A binder for this site on the GCS light chain from Strongyloidea had to cover exposed hydrophobic side chains while satisfying the lysines, arginines and polar backbone groups among them. The candidate was a 66-residue minibinder. All structures and binding effects described here were predicted by computation, not measured.

Target: MPPILPGSSFTLHTGNLNNYLELVTRRHRNSSAEISAACKHLASTKIVFRMTESVFSPTTEVLQHTETDVKTTLKICLTSFSAEDVREAVRVTLETLQLGTLSQLIVSFPYDESADLSDEVWLEKVSPIWAAVEELVEKDIVHSIGVSDLDVDRLRLLRDASKEHPPTINHYSIDGCCAVPSELVEYAKSHDIQLLTHNDPRSFSLDADVLDSTDKITGLGTNLTNKWAARYTIWIRSRSVMAAKGYFVHFVRN

Starting binder: MEKTLTKEEIPEELKEKIKEALKENGYEFEYDEGAVEVDGFYYFKSENALLQFNEDYEVLDVSPPF

Computed backbone of the complex, before any changes:
């Protein structure tokens, strides 16, 4: 395997978190805390990793040609307005998990960078990303598509600008006991948009200790920039159980 | 292994945790399904969410419905 050189990128795969005893016995405050706990666990237990096409996956991960009646979801947390990061996150997920499709894809745009933009400039920056998402739907790779943490104005803007496949999900943060605004509830209801809730902060960031854990796992040092993170879940419809949950965390080595 | 619990077989404490988890996420409680116990986890399906609990009945995940 060639090393990951400075300027190149790689992805860390946590494996199925349901298989890790420490993690299955405790509740994590949010996705960032869950990633941190998973990475610390993996680094401390000396689980051996295998790298395939720049994805580090634990060798204990059992990849099965399993249930055909599953719901697979992926939520991508972007740190920049990059359509290629969305395409890569989907590709890495499908290839690593040996899946043909995703049931549901949710894209979280960079929150802090979005907050400083006018709605017009914001739309210009997200439109190429949404075009990539629409292409995935057209290729029958992803069946249901959504966004995260959009207010009603930006949700309307993106839906109106979408050519064939507007978002039908808004995954809205209730972190800090925030209620979903009534205007957003009414808009979602009147346009058949699934309004879902989550408890992550709108501004996604990794805990700094993830870098130390990643170095212990990969040997690539701590001079890393996180480009995106993605959370997946796999539920078995016929049995109503979760088969897997895990993360992909993508870094550029500086 | 996997064990299906009828709604009558679900422990009362777990029922209260299911109700709390749904309410915390702004969802109405609906109770017409059983639960599944697998390897120390409990799983519950509702109209609005899929729920995972640990062996102490703490909610671990709230996922979109099927």
């Amino acid at each position: 395997m060639p090393p990951i050189l400075p300027g190149s990128s790689f992805t860390l795969h946590t494996g199925n978190l349901n298989n890790y005893l420490e993690l299955v016995t405790r509740r994590h405050r949010n996705s960032s805390a869950e990633i941190s706990a998973a990475c610390k666990h993996l680094a401390s237990t000396k689980i051996v990793f295998r790298m395939t096409e720049s994805v580090f996956s634990p060798t204990t991960e059992v990849l099965q040609h399993t249930e055909t009646d599953v719901k697979t979801t992926l939520k991508i947390c972007l740190t920049s307005f990059s359509a290629e990061d969305v395409r890569e996150a989907v590709r890495v997920t499908l290839e690593t998990l040996q899946l043909g499709t995703l049931s549901q894809l949710i894209v979280s745009f960079p929150y802090d960078e979005s907050a400083d933009l006018s709605d017009e400039v914001w739309l210009e920056k997200v439109s190429p990303i949404w075009a990539a998402v629409e292409e995935l739907v057209e290729k029958d790779i992803v069946h249901s598509i959504g966004v995260s943490d959009l207010d009603v104005d930006r949700l309307r803007l993106l839906r109106d600008a979408s050519k064939e496949h507007p978002p039908t999900i808004n995954h809205y943060s209730i972190d800090g006991c925030c209620a979903v605004p009534s205007e957003l509830v009414e808009y979602a209801k009147s346009h058949d948009i699934q309004l879902l809730t989550h408890n992550d902060p709108r501004s996604f960031s990794l805990d700094a200790d993830v870098l130390d854990s990643t170095d212990k796992i990969t040997g690539l040092g701590t001079n890393l920039t996180n480009k995106w993170a993605a959370r997946y879940t796999i539920w078995i419809r016929s049995r109503s159980v979760m088969a897997a949950k895990g993360y992909f965390v993508h870094f550029v080595r500086n | 292994m996997e064990k299906t619990l009828t709604k009558e077989e679900i422990p009362e404490e777990l029922k209260e945790k299911i109700k709390e988890a749904l309410k915390e996420n702004g969802y109405e409680f609906e109770y017409d399904e059983g639960a599944v116990e697998v390897d120390g986890f409990y799983y519950f399906k509702s109209e609005n969410a899929l729920l995972q609990f640990n062996e102490d009945y703490e909610v671990l995940d709230v996922s979109p419905p099927f």

Each step altered the template, the best design up to that point, and was judged against it. Substituted residues always belong to the binder, and the residues they touched to the target.

The first step put arginine in place of Tyr43, a strand residue that lay against the target's Trp235, Val241 and Met242. This was predicted to destabilize the complex severely, and no reliable binding arrangement emerged. A flexible, charged side chain was probably a poor cover for that hydrophobic patch.

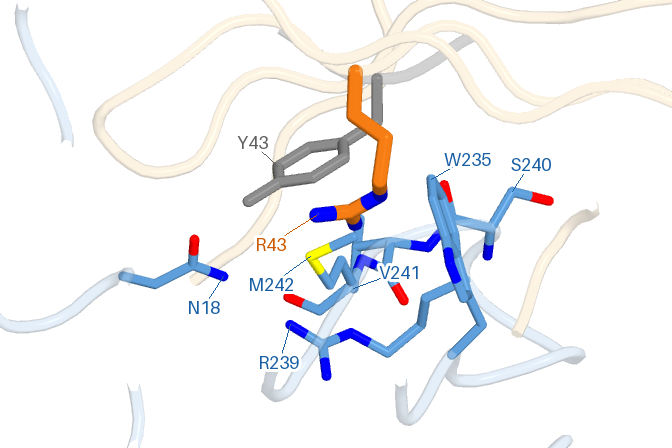
Arginine (orange) in place of Tyr43 (gray), overlaid on the template's pose, with target residues including Trp235, Val241 and Met242 in blue. These views use one predicted model apiece and draw its polar contacts as dashes; some don't hold up in repeat predictions, and the text doesn't count them.

Step two put tyrosine in place of Glu55, a loop residue with no persistent target contact. The design came out ahead in the prediction and became the template. Tyr55 made no lasting contact either, so the interface did not explain the gain.

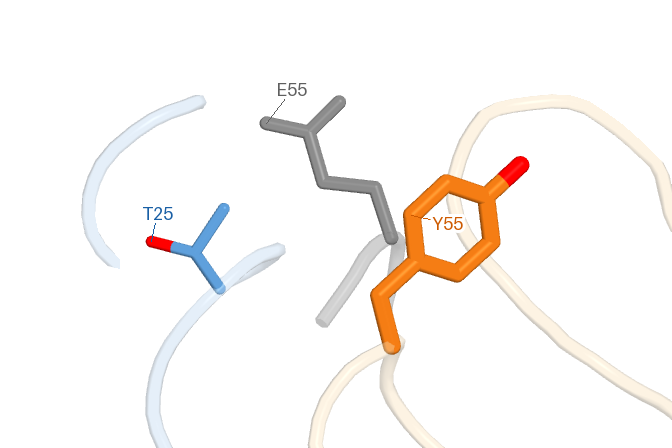
Tyrosine in place of Glu55, shown with the target's Thr25.

Step three tried aspartate in place of Pro64, which rested on Gln104 and Leu196 and hydrogen-bonded to Lys71 through its backbone. The variant was predicted to bind much worse. Asp64 kept the backbone bond and added a salt bridge to Lys71 and a hydrogen bond to Gln104, but the binder's Ser63 lost its bond to Trp235 and its Phe66 left Ile236 and Ser240. Proline's rigidity may have been positioning the whole tail.

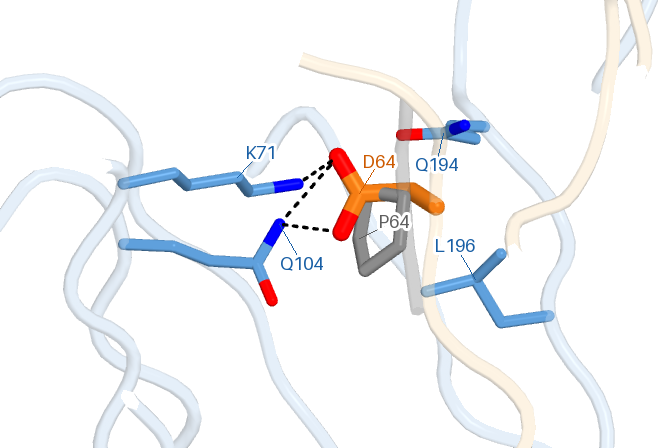
Aspartate in place of Pro64, with the target's Lys71, Gln104, Gln194 and Leu196.

Step four combined phenylalanine in place of Tyr27, tyrosine in place of Phe41, histidine in place of Leu50 and tyrosine in place of Leu60. Phe41 had packed against Asn18 and Val24, and Leu50 against Trp235; Tyr27 only grazed Leu195, and Leu60 brushed Arg26, Arg27 and Lys245. The set ranked far worse and could not be placed with confidence. No single substitution could be blamed.

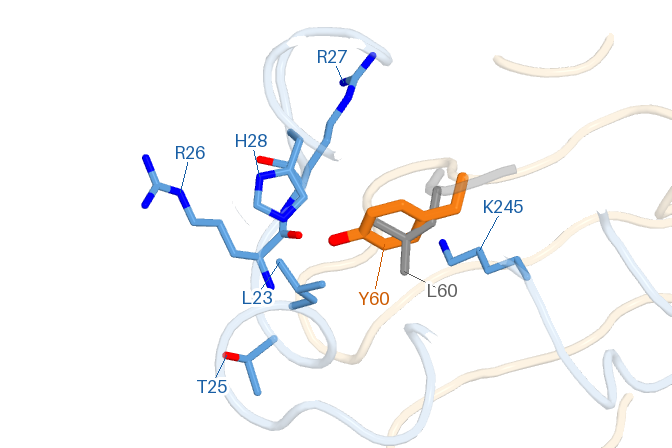
Tyrosine in place of Leu60, overlaid on the template's pose near the target's Arg26, Arg27 and Lys245.

Step five brought aspartate in place of Glu24, leucine in place of Tyr43, leucine in place of Glu58 and methionine in place of Phe66. The glutamates had skimmed Ile174 and Arg27 respectively, while both rings lay on Trp235 and its neighbors. Together these were predicted to diminish binding sharply, leaving the binder's position uncertain. Removing two aromatic rings from one patch was a plausible cause.

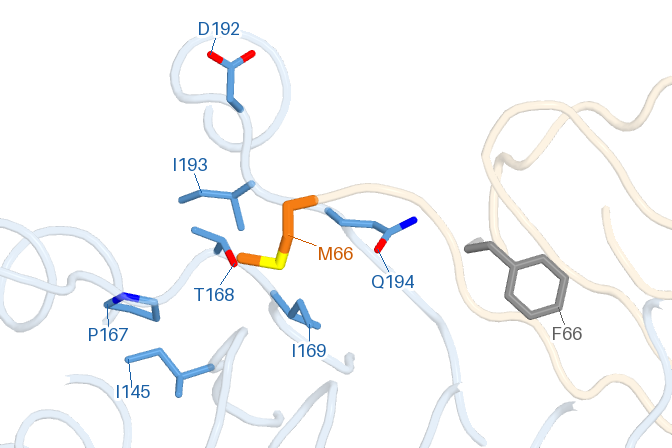
Methionine in place of Phe66, overlaid on the template's pose, with target residues including Ile193 and Gln194.

Step six used glycine in place of Glu2, methionine in place of Leu51, glycine in place of Leu60 and alanine in place of Pro64. Glu2 had paired with Arg239, Pro64 had met Lys71, Gln104 and Leu196, and the leucines were marginal to the interface. The design fell far behind in the prediction, with no dependable pose. Adding glycines and removing a proline may have loosened the backbone.

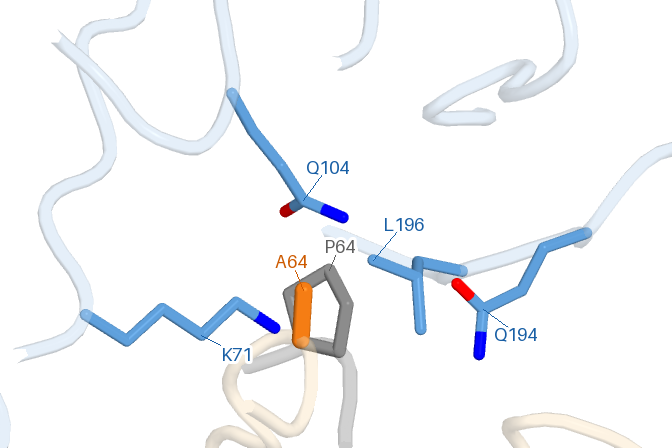
Alanine in place of Pro64, overlaid on the template's pose by the target's Lys71, Gln104 and Leu196.

Step seven placed leucine in place of Phe41, methionine in place of Leu60 and asparagine in place of Asp61. Phe41 had covered Asn18 and Val24, Leu60 had made only glancing contacts, and Asp61 had formed a salt bridge with Arg231 while touching Met242. Predicted binding was much worse, and no convincing complex formed. Neutralizing the partner of Arg231 was a possible, unisolated cause.

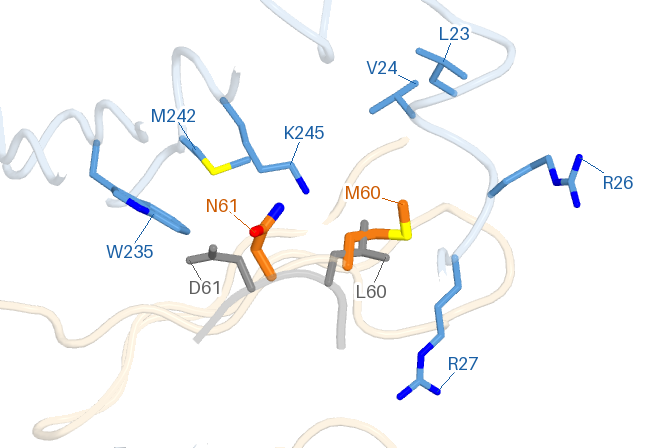
Methionine in place of Leu60 and asparagine in place of Asp61, with target residues including Arg27, Met242 and Lys245.

Step eight tested alanine in place of Pro65, a tail residue whose backbone hydrogen-bonded to Lys71. It ranked far worse. Ala65 lost that bond, and the binder's Phe66 slipped off Trp235, Ile236 and Ser240. In this template, the proline seemed to help hold the terminal ring against the target.

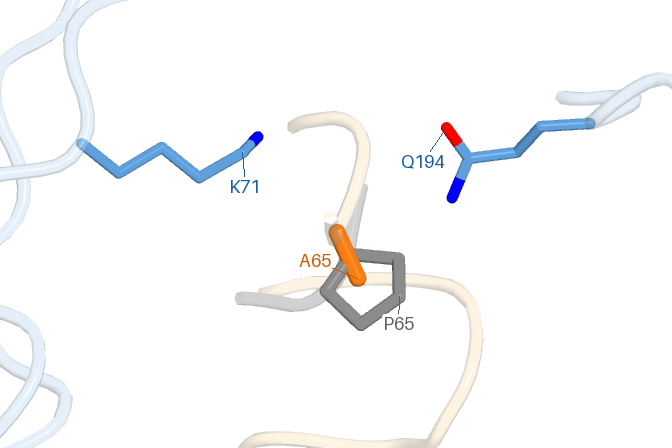
Alanine in place of Pro65, with the target's Lys71 and Gln194.

Step nine joined phenylalanine in place of Gly26, leucine in place of Phe41 and glutamate in place of Lys45. Gly26, in a loop, had no regular partner; Phe41 sat on Asn18 and Val24, and Lys45 on Ser240. The combination was predicted to boost binding and was carried forward. Phe26 reached Val180, Val185, Leu195 and Thr197, Leu41 settled on Val24 and Thr25, and Glu45 hydrogen-bonded to Ser240, although the binder's Pro65 lost its bond to Lys71. Covering an unused hydrophobic patch was an attractive explanation, but the three substitutions shared the credit.

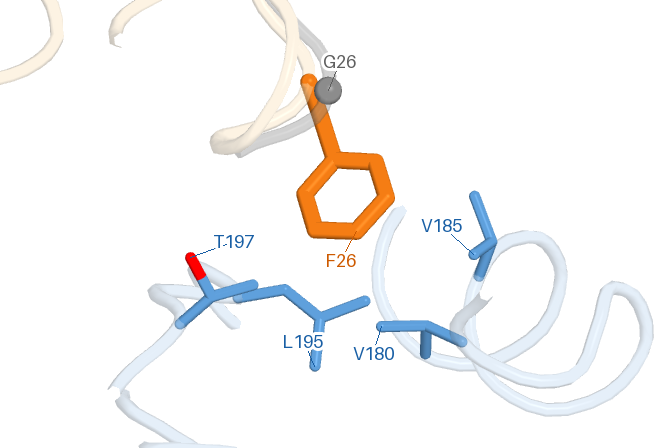
Phenylalanine in place of Gly26, with the target's Val180, Val185, Leu195 and Thr197.

Step ten put lysine in place of Glu24, phenylalanine in place of Leu41 and phenylalanine in place of Leu60. The old residues had touched Ile174, the Val24–Thr25 pair and Arg27, respectively. The changes were predicted to destabilize the complex greatly, and its geometry became unreliable. Earlier templates had accommodated Phe41, so suspicion fell more on the charge reversal or the bulk at position 60.

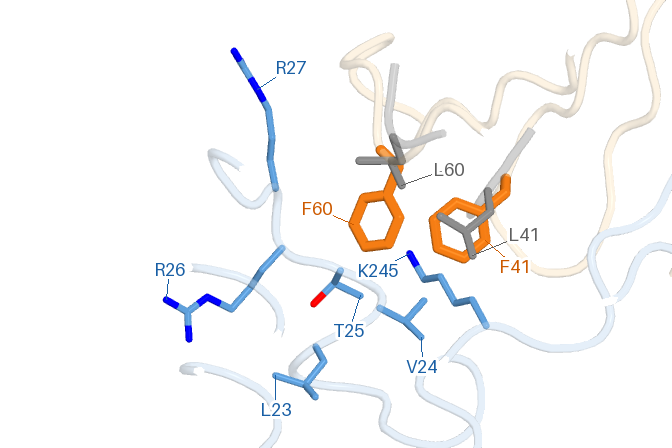
Phenylalanine in place of both Leu60 and Leu41, with target residues including Val24, Thr25 and Arg27.

Step eleven introduced arginine in place of Glu24, phenylalanine in place of Leu50 and isoleucine in place of Val59. Glu24 had leaned on Ile174, Leu50 on Lys71 and Trp235, and Val59 faintly on Arg27. The variant came out far behind in the prediction. Yet those contacts survived, and Phe50 also reached Arg237. Contacts around the target's Gln194 to Thr197 were reshuffled, without clearly accounting for the loss.

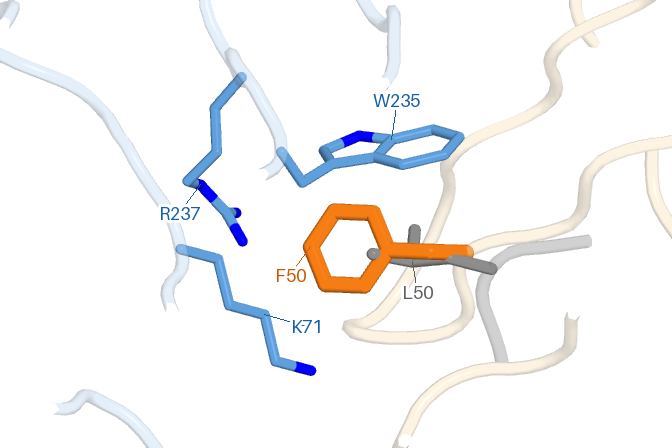
Phenylalanine in place of Leu50, with the target's Lys71, Trp235 and Arg237.

Step twelve had leucine in place of Tyr43, tryptophan in place of Leu50, leucine in place of Gln52 and tyrosine in place of Glu58. The first three had covered the surface around Trp235 and Met242, with Gln52 also hydrogen-bonding to Lys245; Glu58 lay on Arg27. The design ranked much worse and had no trustworthy pose. Reshaping so much of the sheet's face probably spoiled its fit.

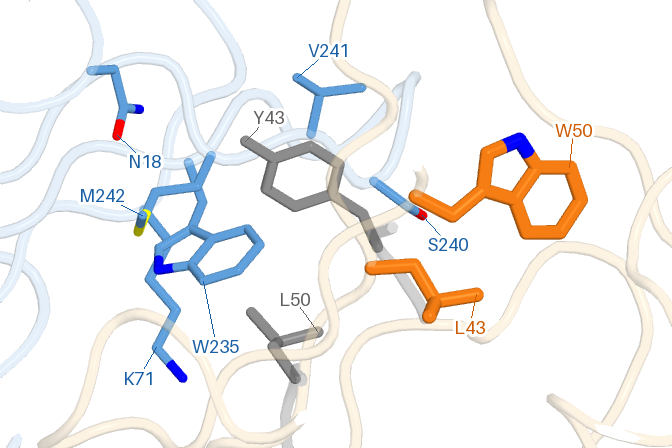
Leucine in place of Tyr43 and tryptophan in place of Leu50, with target residues including Trp235, Val241 and Met242.

Step thirteen tried aspartate in place of Glu2, isoleucine in place of Leu41, arginine in place of Leu51 and arginine in place of Ser63. Glu2 had bridged to Arg239 and Leu41 had touched Val24 and Thr25, while Leu51 grazed Trp235 and Ser63 hydrogen-bonded to it. This was predicted to diminish binding heavily, with no clear placement. The added positive charges may have been unwelcome on an already basic surface.

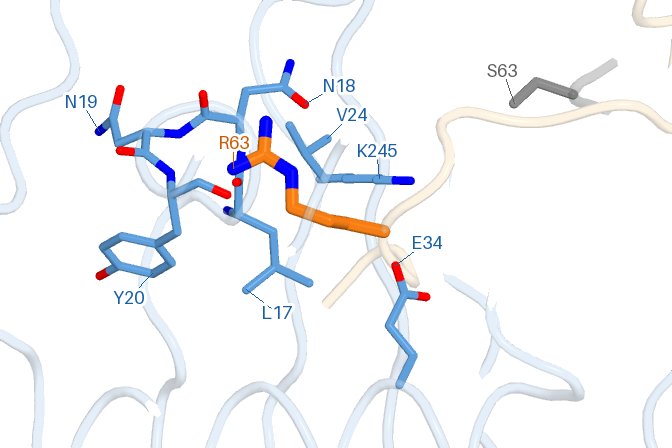
Arginine in place of Ser63, overlaid on the template's pose, with target residues including Asn18, Val24 and Lys245.

Step fourteen combined isoleucine in place of Glu2, isoleucine in place of Glu24, histidine in place of Asp39 and tryptophan in place of Gln52. These had met Arg239, Ile174, Leu21 (barely) and the Met242–Lys245 pair, respectively. The binder was predicted to bind far worse and found no assured position. Losing three acidic groups, or crowding position 52, could have been responsible.

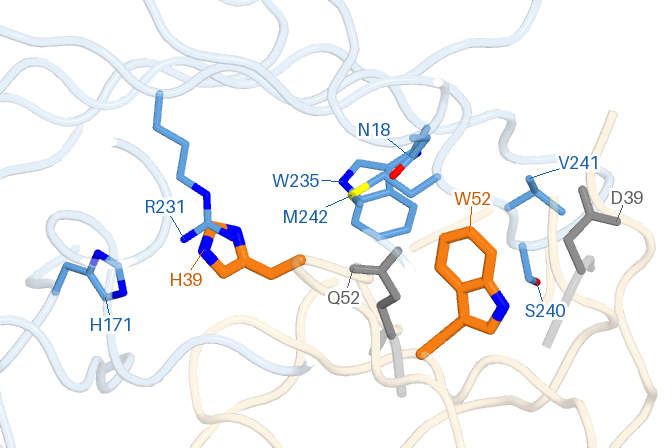
Tryptophan in place of Gln52 and histidine in place of Asp39, with target residues including Asn18, Trp235 and Met242.

Step fifteen used leucine in place of Tyr43, tyrosine in place of Leu50, tryptophan in place of Asp61 and tyrosine in place of Phe66. Asp61 had paired with Arg231, and the others had all packed against Trp235. The result ranked far worse, with an unresolved binding mode. The lost salt bridge and the altered packing could not be separated.

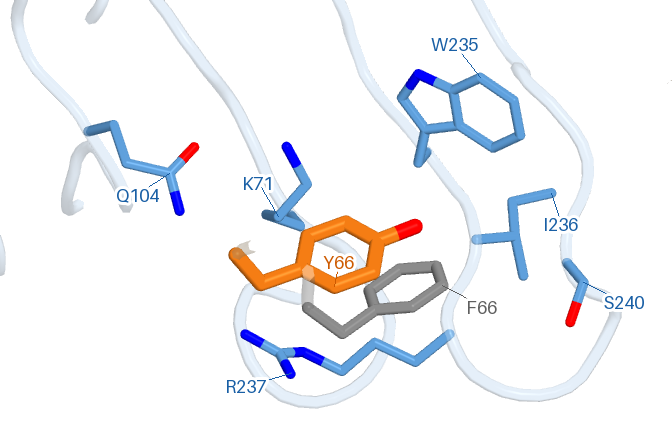
Tyrosine in place of Phe66, overlaid on the template's pose by the target's Lys71, Trp235 and Arg237.

Step sixteen brought serine in place of Met1, isoleucine in place of Lys7, glutamate in place of Ser63 and alanine in place of Pro65. The first two had no stable contacts, Ser63 hydrogen-bonded to Trp235, and Pro65 by then only brushed Lys71, Gln104 and Gln194. The set was predicted to stabilize the complex and became the template. Glu63 formed a salt bridge with Lys71 and both packed against and hydrogen-bonded to Thr233 and Trp235, while the other new residues touched little or nothing. Glu63 was the likeliest contributor, though never tested alone. Its anchoring of the tail may have made Ala65, costly in step eight, tolerable.

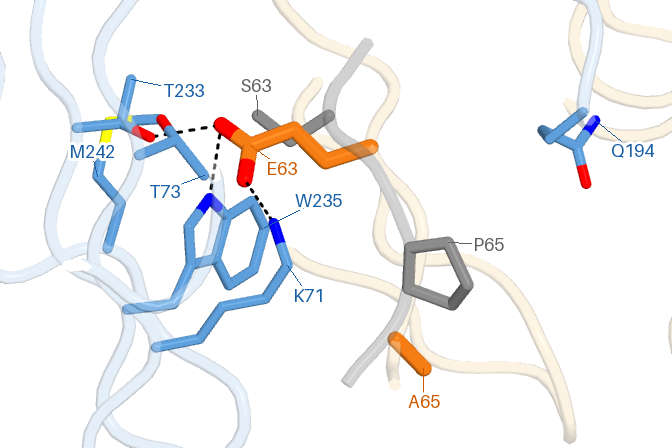
Glutamate in place of Ser63 and alanine in place of Pro65, with target residues including Lys71, Thr233 and Trp235.

Step seventeen put glutamate in place of Asp39, leucine in place of Gln52, aspartate in place of Val59 and leucine in place of Phe66. In order, these had touched Leu21, Trp235 and Met242, Arg27 (lightly), and Arg237. The variant finished far behind in the prediction, without a credible pose. As at every other replacement of Gln52 or Phe66, accompanying substitutions obscured the cause.

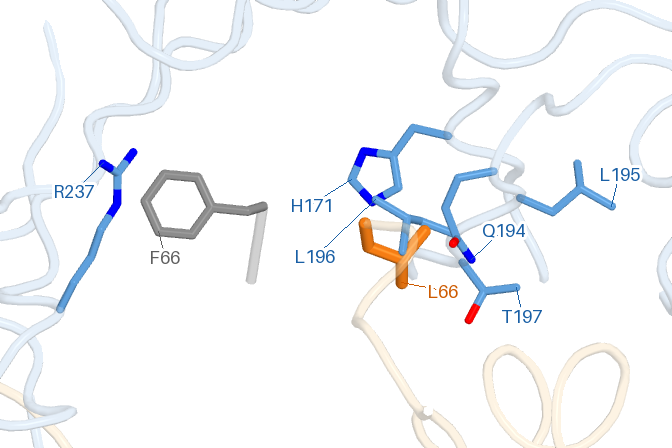
Leucine in place of Phe66, overlaid on the template's pose, with target residues including Leu196 and Arg237.

The design from step sixteen was the best overall. It carried the substitutions of steps two, nine and sixteen, ranked far better than the start, and had a confidently modelled interface.

Final binder: SEKTLTIEEIPEELKEKIKEALKENFYEFEYDEGAVEVDGLYYFESENALLQFNYDYEVLDVEPAF

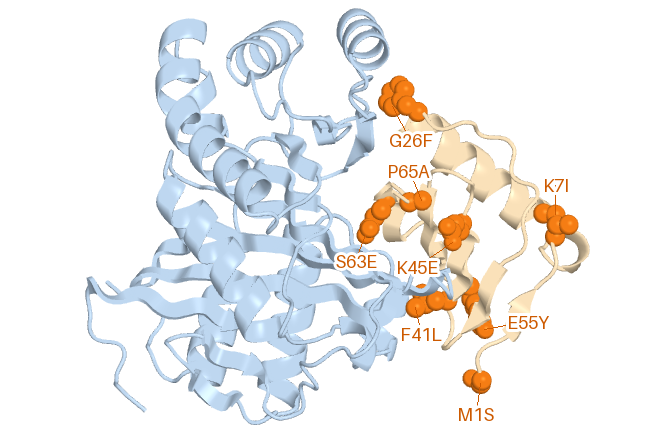
The final complex, with the target pale blue, the binder pale orange and side chains that differ from the start as orange spheres.

The predictions favored hydrophobic cover on the target's nonpolar patches. The binder's Tyr43, Leu50 and Gln52 lay over the Trp235 and Met242 region, its Phe26 over Val180, Val185 and Leu195, and its Leu41 on Val24 and Thr25. Around these, the favored design answered basic residues with acids: binder Glu2 for Arg239, Asp61 for Arg231 and Glu63 for Lys71. Its Asn25 hydrogen-bonded to the target's strand at Gln194 and Thr197, and its Pro64 appeared to steady the tail.

The clearest things to avoid were arginine at binder position 43 and aspartate at 64, each strongly disfavored alone, along with alanine at 65 in a tail lacking other support. Added positive charge, larger rings at 50 or 60, and replacements of Asp61, Gln52 or Phe66 appeared only in poorly ranked combinations, making them weaker warnings. New contacts alone did not ensure a better prediction.